The starting design is a 65-residue helical minibinder set against a LuxR-family transcriptional regulator from Kutzneria sp., annotated as a maltose regulon positive regulatory protein.

Target: MLDVGAARTAPCHDPAKPSVPRTPLEELSEREDEIARLVARGLTNRQVATHLGISPHTVNFHLRRIFRKLSITTRVRLGHLIAQVDSEHGTPVSR

Starting binder: SNYSPYEIYRMLVRGLERDEERAVIRIFREHPRQVRSALRYLRRRGLGDAEEIEILMEMFEDVMA

This is the structural model for those sequences.
Amino acid sequence: MLDVGAARTAPCHDPAKPSVPRTPLEELSEREDEIARLVARGLTNRQVATHLGISPHTVNFHLRRIFRKLSITTRVRLGHLIAQVDSEHGTPVSR
Amino acid sequence: SNYSPYEIYRMLVRGLERDEERAVIRIFREHPRQVRSALRYLRRRGLGDAEEIEILMEMFEDVMA
Repeated sequence: MLDVGAARTAPCHDPAKPSVPRTPLEELSEREDEIARLVARGLTNRQVATHLGISPHTVNFHLRRIFRKLSITTRVRLGHLIAQVDSEHGTPVSR
Repeated sequence: SNYSPYEIYRMLVRGLERDEERAVIRIFREHPRQVRSALRYLRRRGLGDAEEIEILMEMFEDVMA
């Protein structure tokens, strides 16, 4: 907590500090971020494809690259990662 | 004109990376024998990313069916 003064050093408790030096999501393209967030909401590849007007094969291609860039292997972990990042920033990403 | 198998693979991957699915489908339709041959060759030789090649092969078969 920097905005408090005082004295102290002091205060015995720091408020939670933002600690977001860099997010894994910064490496995603705009399209990859869009796909990742739809998948994190529980959409299947086919539902994502329909939403974006592309084939499920193209969705799968992007998901493979998303997983590689984020060093994850499952859709469940993708959902957890996105929720964690949004929580740390306090601002959910809109569509 | 003829492209090497790896050149074809790079064009397809680059098209998907850029979200240019229409360009990828155009390559499938304009060079179907070269695409099929290139992807089968790369798969057989273990060249390129194996999952990307399988995705491209599935997409090619769906487009060309």

The binder offers a largely acidic face to an arginine-rich site. From its first helix, L16 and E17 rest against target F61, and E17 pairs with target R65. Binder D19, in the following loop, pairs with R31, while E21, on helix 2, lies against I54 and hydrogen-bonds to S55 and T58.

Further along the binder, loop residue D49 forms salt bridges with target R64 and R68. Helix 4 then supplies E51 against R64, E52 against F61 and R65, I55 against H57 and N60, and M59 and D62 at H57.

All structures and binding effects here come from computation, not measurement. Each design is compared with the parent sequence, the best one up to that point.

## Design 1: E52N/I55L

With E52N/I55L, the binder is expected to bind less tightly. Asparagine removes the charge that pairs with target R65, and leucine moves the side-chain branch beside H57 and N60. The variant cannot be placed reliably on the target, and either change could be responsible.

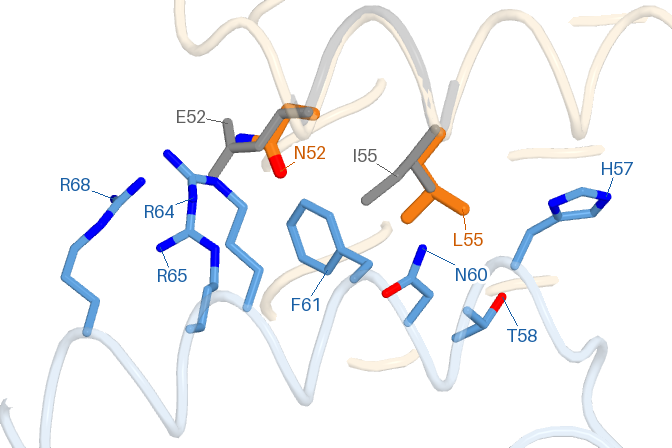
Binder changes E52N/I55L, overlaid on the parent pose near target H57, F61 and R65, with old side chains gray, new ones orange and target residues blue. In every panel, a dashed line is a polar contact in that particular model; the discussion ignores those that don't recur across predictions.

## Design 2: D19Q/E52W/E58L

When D19Q/E52W/E58L is introduced, predicted binding weakens. The changes remove the acids facing target R31 and R65, along with one that only grazes H57. No dependable pose emerges, so lost charge pairing is plausible but cannot be separated from the bulk of tryptophan.

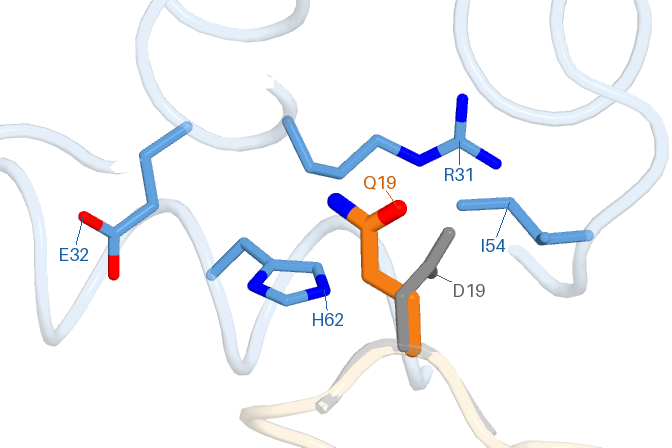
D19Q overlaid on the parent pose, near target R31, I54 and H62.

## Design 3: E21P

The E21P variant seems, in the model, to bind less strongly than the parent sequence. Proline cannot reproduce the glutamate's hydrogen bonds to target S55 and T58, and it also constrains the backbone of helix 2. This change alone leaves the pose uncertain, suggesting that position 21 helps locate the binder.

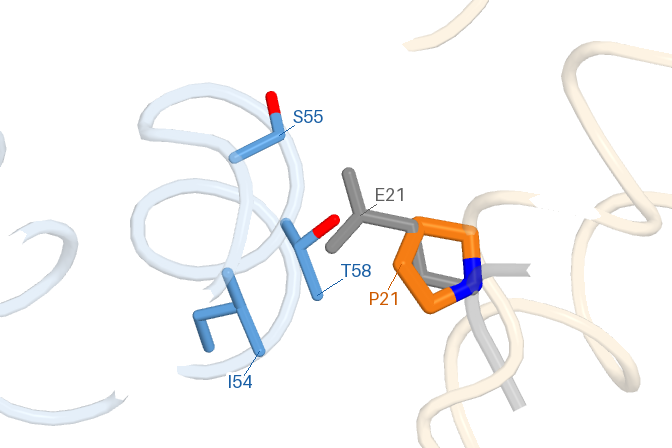
E21P beside target I54, S55 and T58.

## Design 4: E52W/I55H

The computed effect of E52W/I55H is reduced binding. Tryptophan replaces the acid at target F61 and R65, and a polar ring replaces the isoleucine against H57 and N60. Crowding is possible, but there is no trustworthy arrangement in which to check it.

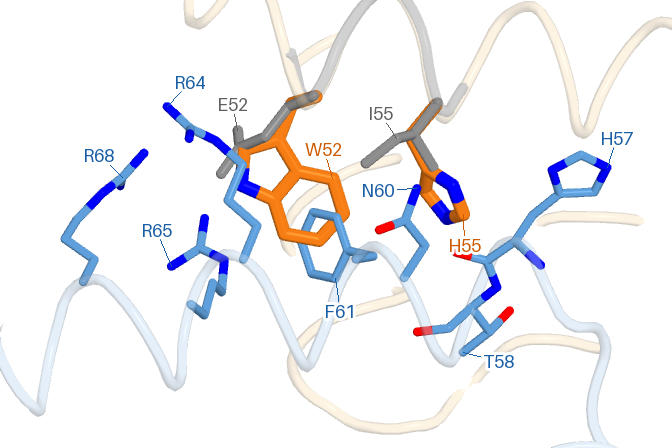
E52W/I55H overlaid on the parent pose, near target H57, N60, F61 and R65.

## Design 5: V13R/E21P/E52K

After V13R/E21P/E52K, predicted affinity is greatly reduced, and the binder's placement is unresolved. Besides repeating the proline, this design puts positive charges at positions 13 and 52, both near target R65. Repulsion probably adds to the cost of losing the E21 hydrogen bonds.

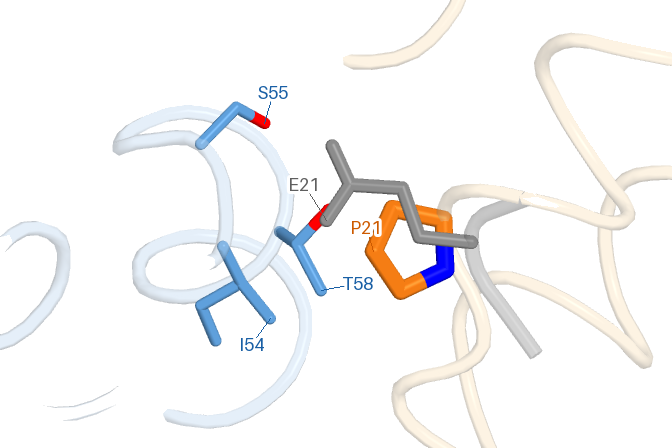
E21P overlaid on the parent pose, beside target I54, S55 and T58.

## Design 6: E51D

The model suggests that E51D raises affinity. On helix 4, aspartate keeps both the side-chain contact and the salt bridge that glutamate makes with target R64, so the contacts do not explain the gain. A shorter acid may simply give up less freedom on binding. E51D enters the parent sequence.

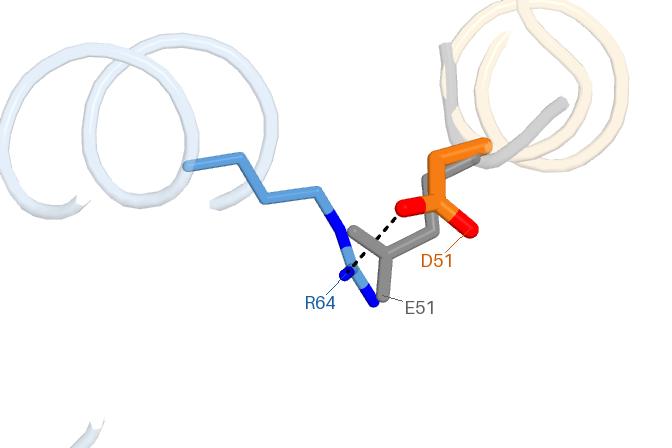
E51D beside target R64.

## Design 7: I55V

With I55V, binding is expected to be less tight. Valine, one carbon shorter, still meets target N60 and F61 but no longer reaches H57. Binder D62 also loses its hydrogen bond to H57, although D19 gains one to H62. Isoleucine's extra reach appears to help seat helix 4 against H57.

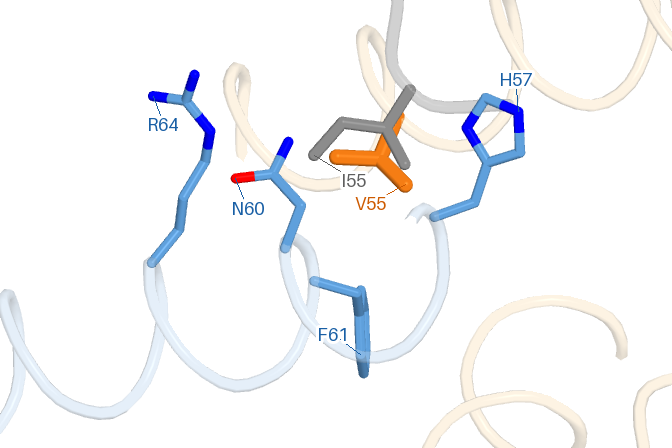
I55V among target H57, N60, F61 and R64.

## Design 8: E21L/D49L

Introducing E21L/D49L weakens predicted binding sharply. Leucine can supply neither the hydrogen bonds from position 21 to target S55 and T58 nor the salt bridge from position 49 to R68. The pose becomes unreliable, as might follow from putting hydrocarbon at these polar sites.

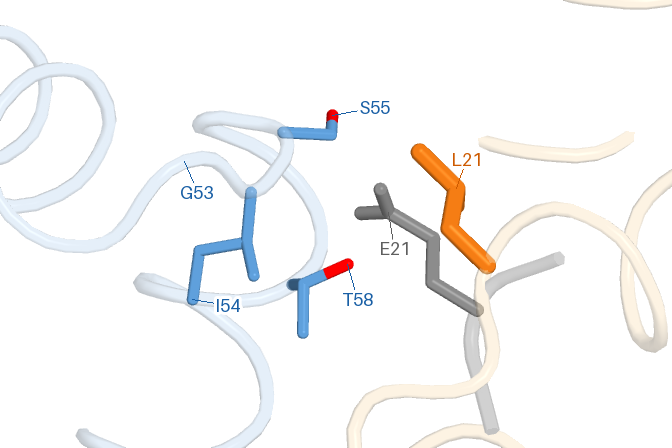
E21L beside target I54, S55 and T58.

## Design 9: E52D/E58S/M59Y

The E52D/E58S/M59Y variant appears in the model to bind more strongly than the parent sequence. Tyrosine keeps methionine's contact with target H57 and extends to S55, while binder D19 gains a hydrogen bond to H62. D52 stays against F61 but lacks the R65 salt bridge in this pose, and S58, like the glutamate before it, only brushes H57.

The broader aromatic surface is an attractive explanation, though no change is tested alone. All three are carried forward.

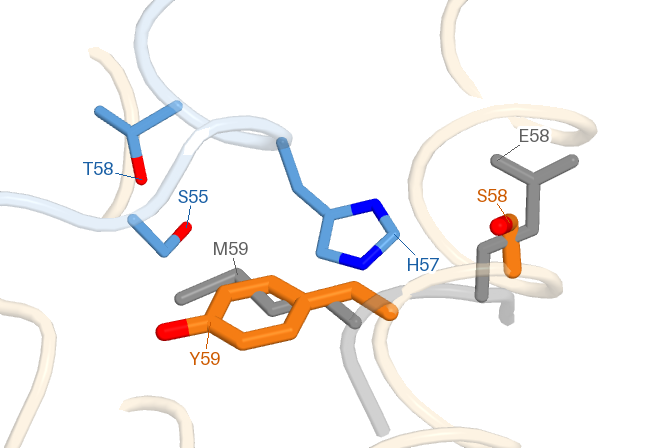
E58S and M59Y near target S55, H57 and T58.

## Design 10: E17M/E21N/Y59T

For E17M/E21N/Y59T, the computed effect is a large loss of binding, with no settled pose. Methionine cannot form the salt bridge to target R65, asparagine offers only a neutral partner to S55 and T58, and threonine removes the ring at S55 and H57. Their separate costs are unknown.

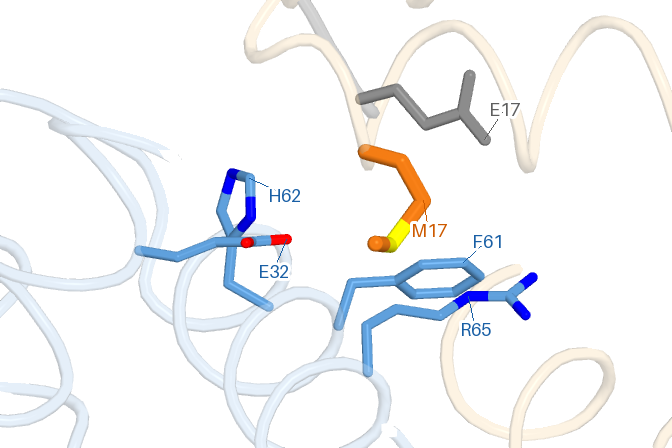
E17M near target F61, H62 and R65.

## Design 11: V13L/I55M/D62F

Predicted affinity after V13L/I55M/D62F is much lower. Leucine enlarges the residue touching target F61, methionine swaps a branched contact with H57, N60 and F61 for a flexible one, and phenylalanine cannot make the aspartate's hydrogen bond to H57. The model finds no convincing fit, so extra hydrophobic surface is evidently not enough.

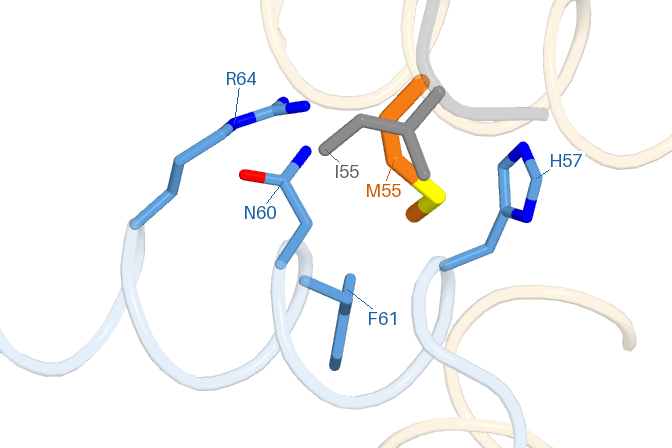
I55M among target H57, N60, F61 and R64.

## Design 12: V13Y

The model suggests that V13Y lowers affinity. Tyrosine keeps valine's contact with target F61 and adds R65, but the binder shifts. Its D51 now touches R68 and its I55 meets R64 and R65, while E17 and D52 come away from F61 and D19 loses its hydrogen bond to H62. The ring seems to gain its contact by displacing a better arrangement around F61.

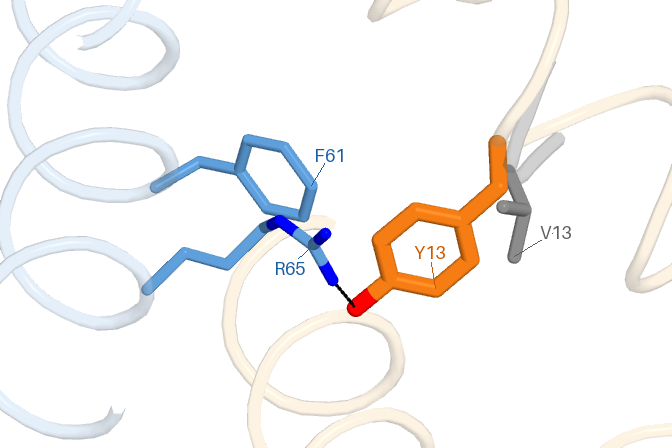
V13Y near target F61 and R65, with the parent binder overlaid on the new pose.

## Design 13: L16M/Y59S

With L16M/Y59S, the binder is expected to bind far less tightly. Methionine is a more flexible neighbor for target F61 than leucine, and serine has little of tyrosine's surface to offer S55 and H57. Both may loosen the fit, but the pose is too uncertain to tell.

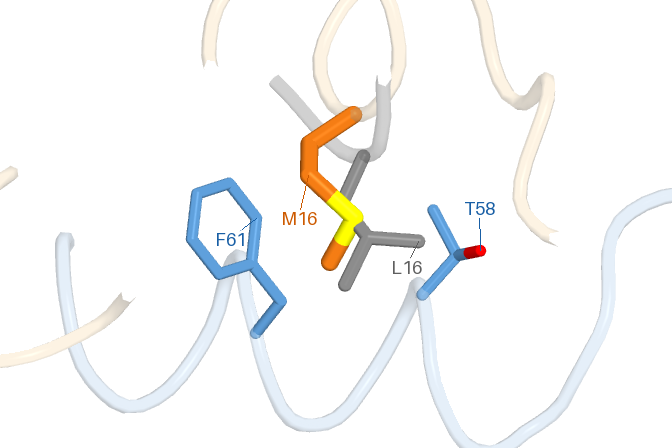
L16M near target T58 and F61.

## Design 14: V13M/Y59N

When V13M/Y59N is introduced, predicted binding is greatly weakened, and the binder again has no well-defined position. A longer side chain replaces valine at target F61, and a small amide replaces the ring at S55 and H57. Shrinking residue 59 is a feature shared with designs 10 and 13, although each has other changes too.

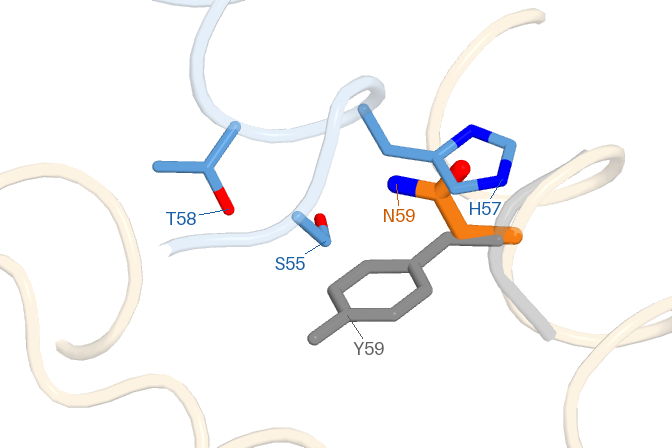
Y59N overlaid on the parent pose, near target S55, H57 and T58.

## Design 15: E21D/D49E

It seems from the model that E21D/D49E binds much more strongly than the parent sequence. D21 gives up contact with target I54 but stays against S55 and keeps the hydrogen bonds to the S55 backbone and T58. E49 only skims R68, whose salt bridge passes to binder D51, and binder I55 now reaches R64.

The shorter acid at 21 may allow closer seating, or the rearrangement around R68 may matter more. Both changes join the parent sequence.

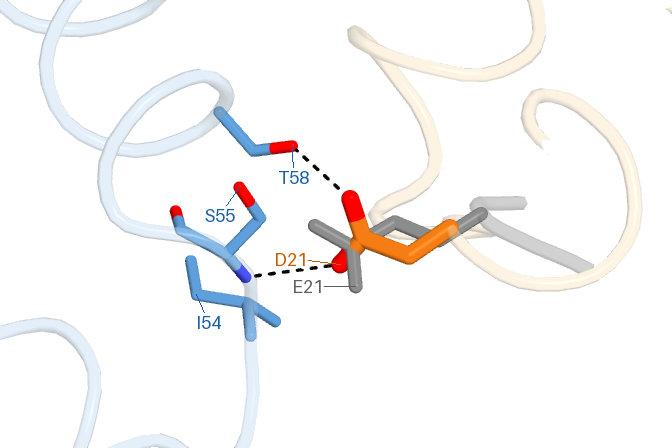
E21D beside target I54, S55 and T58.

## Design 16: E49D/Y59F

The computed effect of E49D/Y59F is weaker binding. Aspartate restores the salt bridge from position 49 to target R68, and phenylalanine meets S55 and H57 as tyrosine does, but binder D21 no longer nestles against S55. Either the reversion or the missing hydroxyl could be the cause. Regaining a salt bridge does not guarantee a better design.

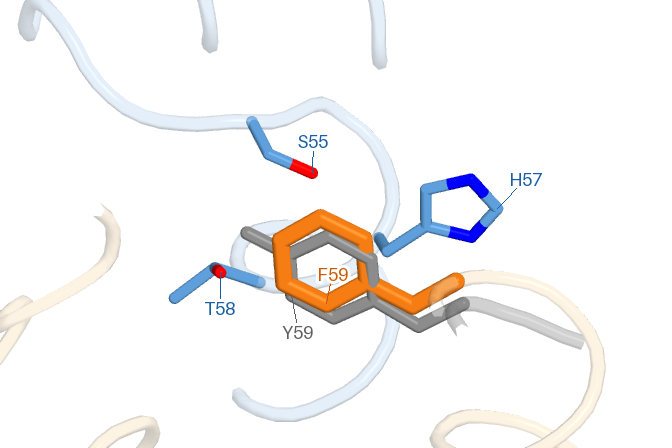
Y59F near target S55, H57 and T58.

## Design 17: D21K/I55L

After D21K/I55L, predicted affinity falls steeply. Lysine loses the hydrogen bonds to target S55 and T58 and scarcely meets S55 at all. Leucine keeps N60, F61 and R64 but, like valine earlier, misses H57.

Binder D19 turns to hydrogen-bond with S55, abandoning R31 and H62. Binder D51 loses its close fit against R64, while E17 gains one against R65. The movement of D19 suggests that the S55 site calls for an acceptor, which a lysine side chain cannot provide.

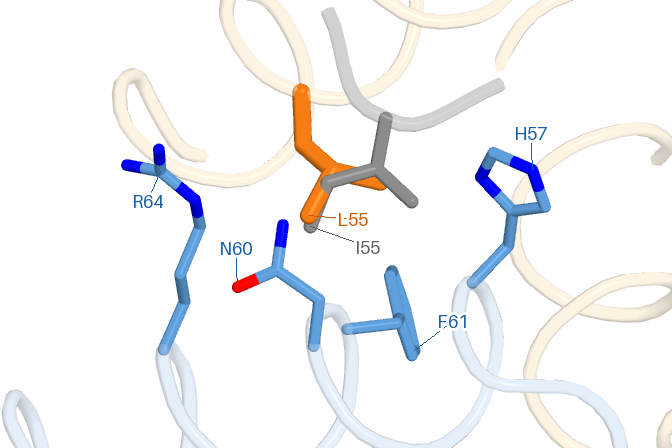
I55L among target H57, N60, F61 and R64.

## Design 18: D52V/Y59S

The model suggests that D52V/Y59S leaves affinity far lower. Valine still touches target F61 but cannot form the R65 salt bridge that D52 makes in the current parent sequence. Serine keeps H57 but loses S55, and binder D21 also sits less snugly against S55. Lost charge pairing and lost surface probably both contribute.

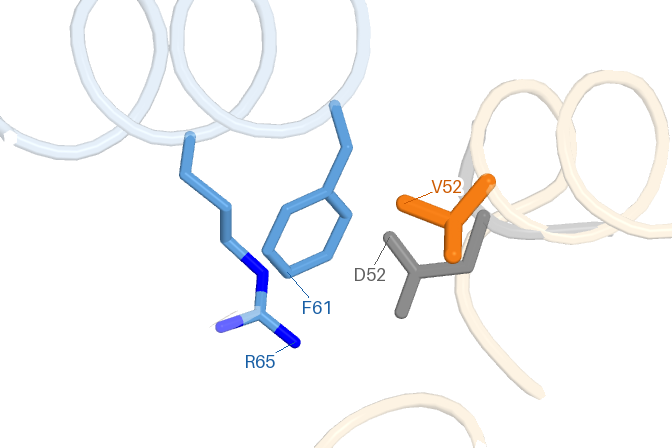
D52V beside target F61 and R65.

## What the target wants

The best design overall is design 15, which carries E21D/D49E/E51D/E52D/E58S/M59Y. It is predicted to bind far better than the start, and its interface is modelled with confidence.

Final binder: SNYSPYEIYRMLVRGLERDEDRAVIRIFREHPRQVRSALRYLRRRGLGEADDIEILMSYFEDVMA

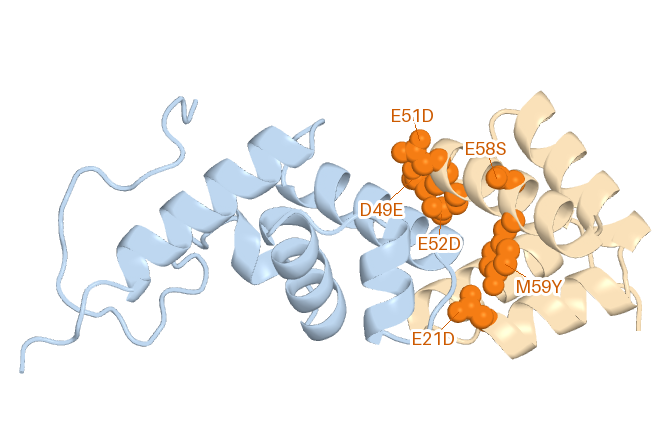
The whole final complex, with the target pale blue, the binder pale orange and side chains that differ from the start as orange spheres.

The predictions favor a closely fitted nonpolar patch surrounded by acids. Binder V13, L16 and I55 gather around target F61, with I55 also spanning H57, N60 and R64. Isoleucine is the preferred residue at 55, since valine and leucine both miss H57, and valine suits 13 better than tyrosine. At 59, the favored designs carry tyrosine across target S55 and H57, though its effect is never isolated.

At binder position 21, the predictions favor an acid that accepts hydrogen bonds from the target's S55 backbone and T58, with aspartate in the best design. Further acids meet the target's arginines: D19 at R31, E17 and D52 at R65, and D51 at R64 and R68, where aspartate outperforms glutamate. Binder D19 and D62 also hydrogen-bond to target H62 and H57, respectively. E49 and S58 make little direct contact, and their individual value is unknown.

The predictions argue against proline at 21, positive charges facing this site, hydrophobic replacements for the interface acids, a bulky ring at 13 and small side chains at 59. Much of that evidence comes from combined changes, so it is firmer as a pattern than for any single residue.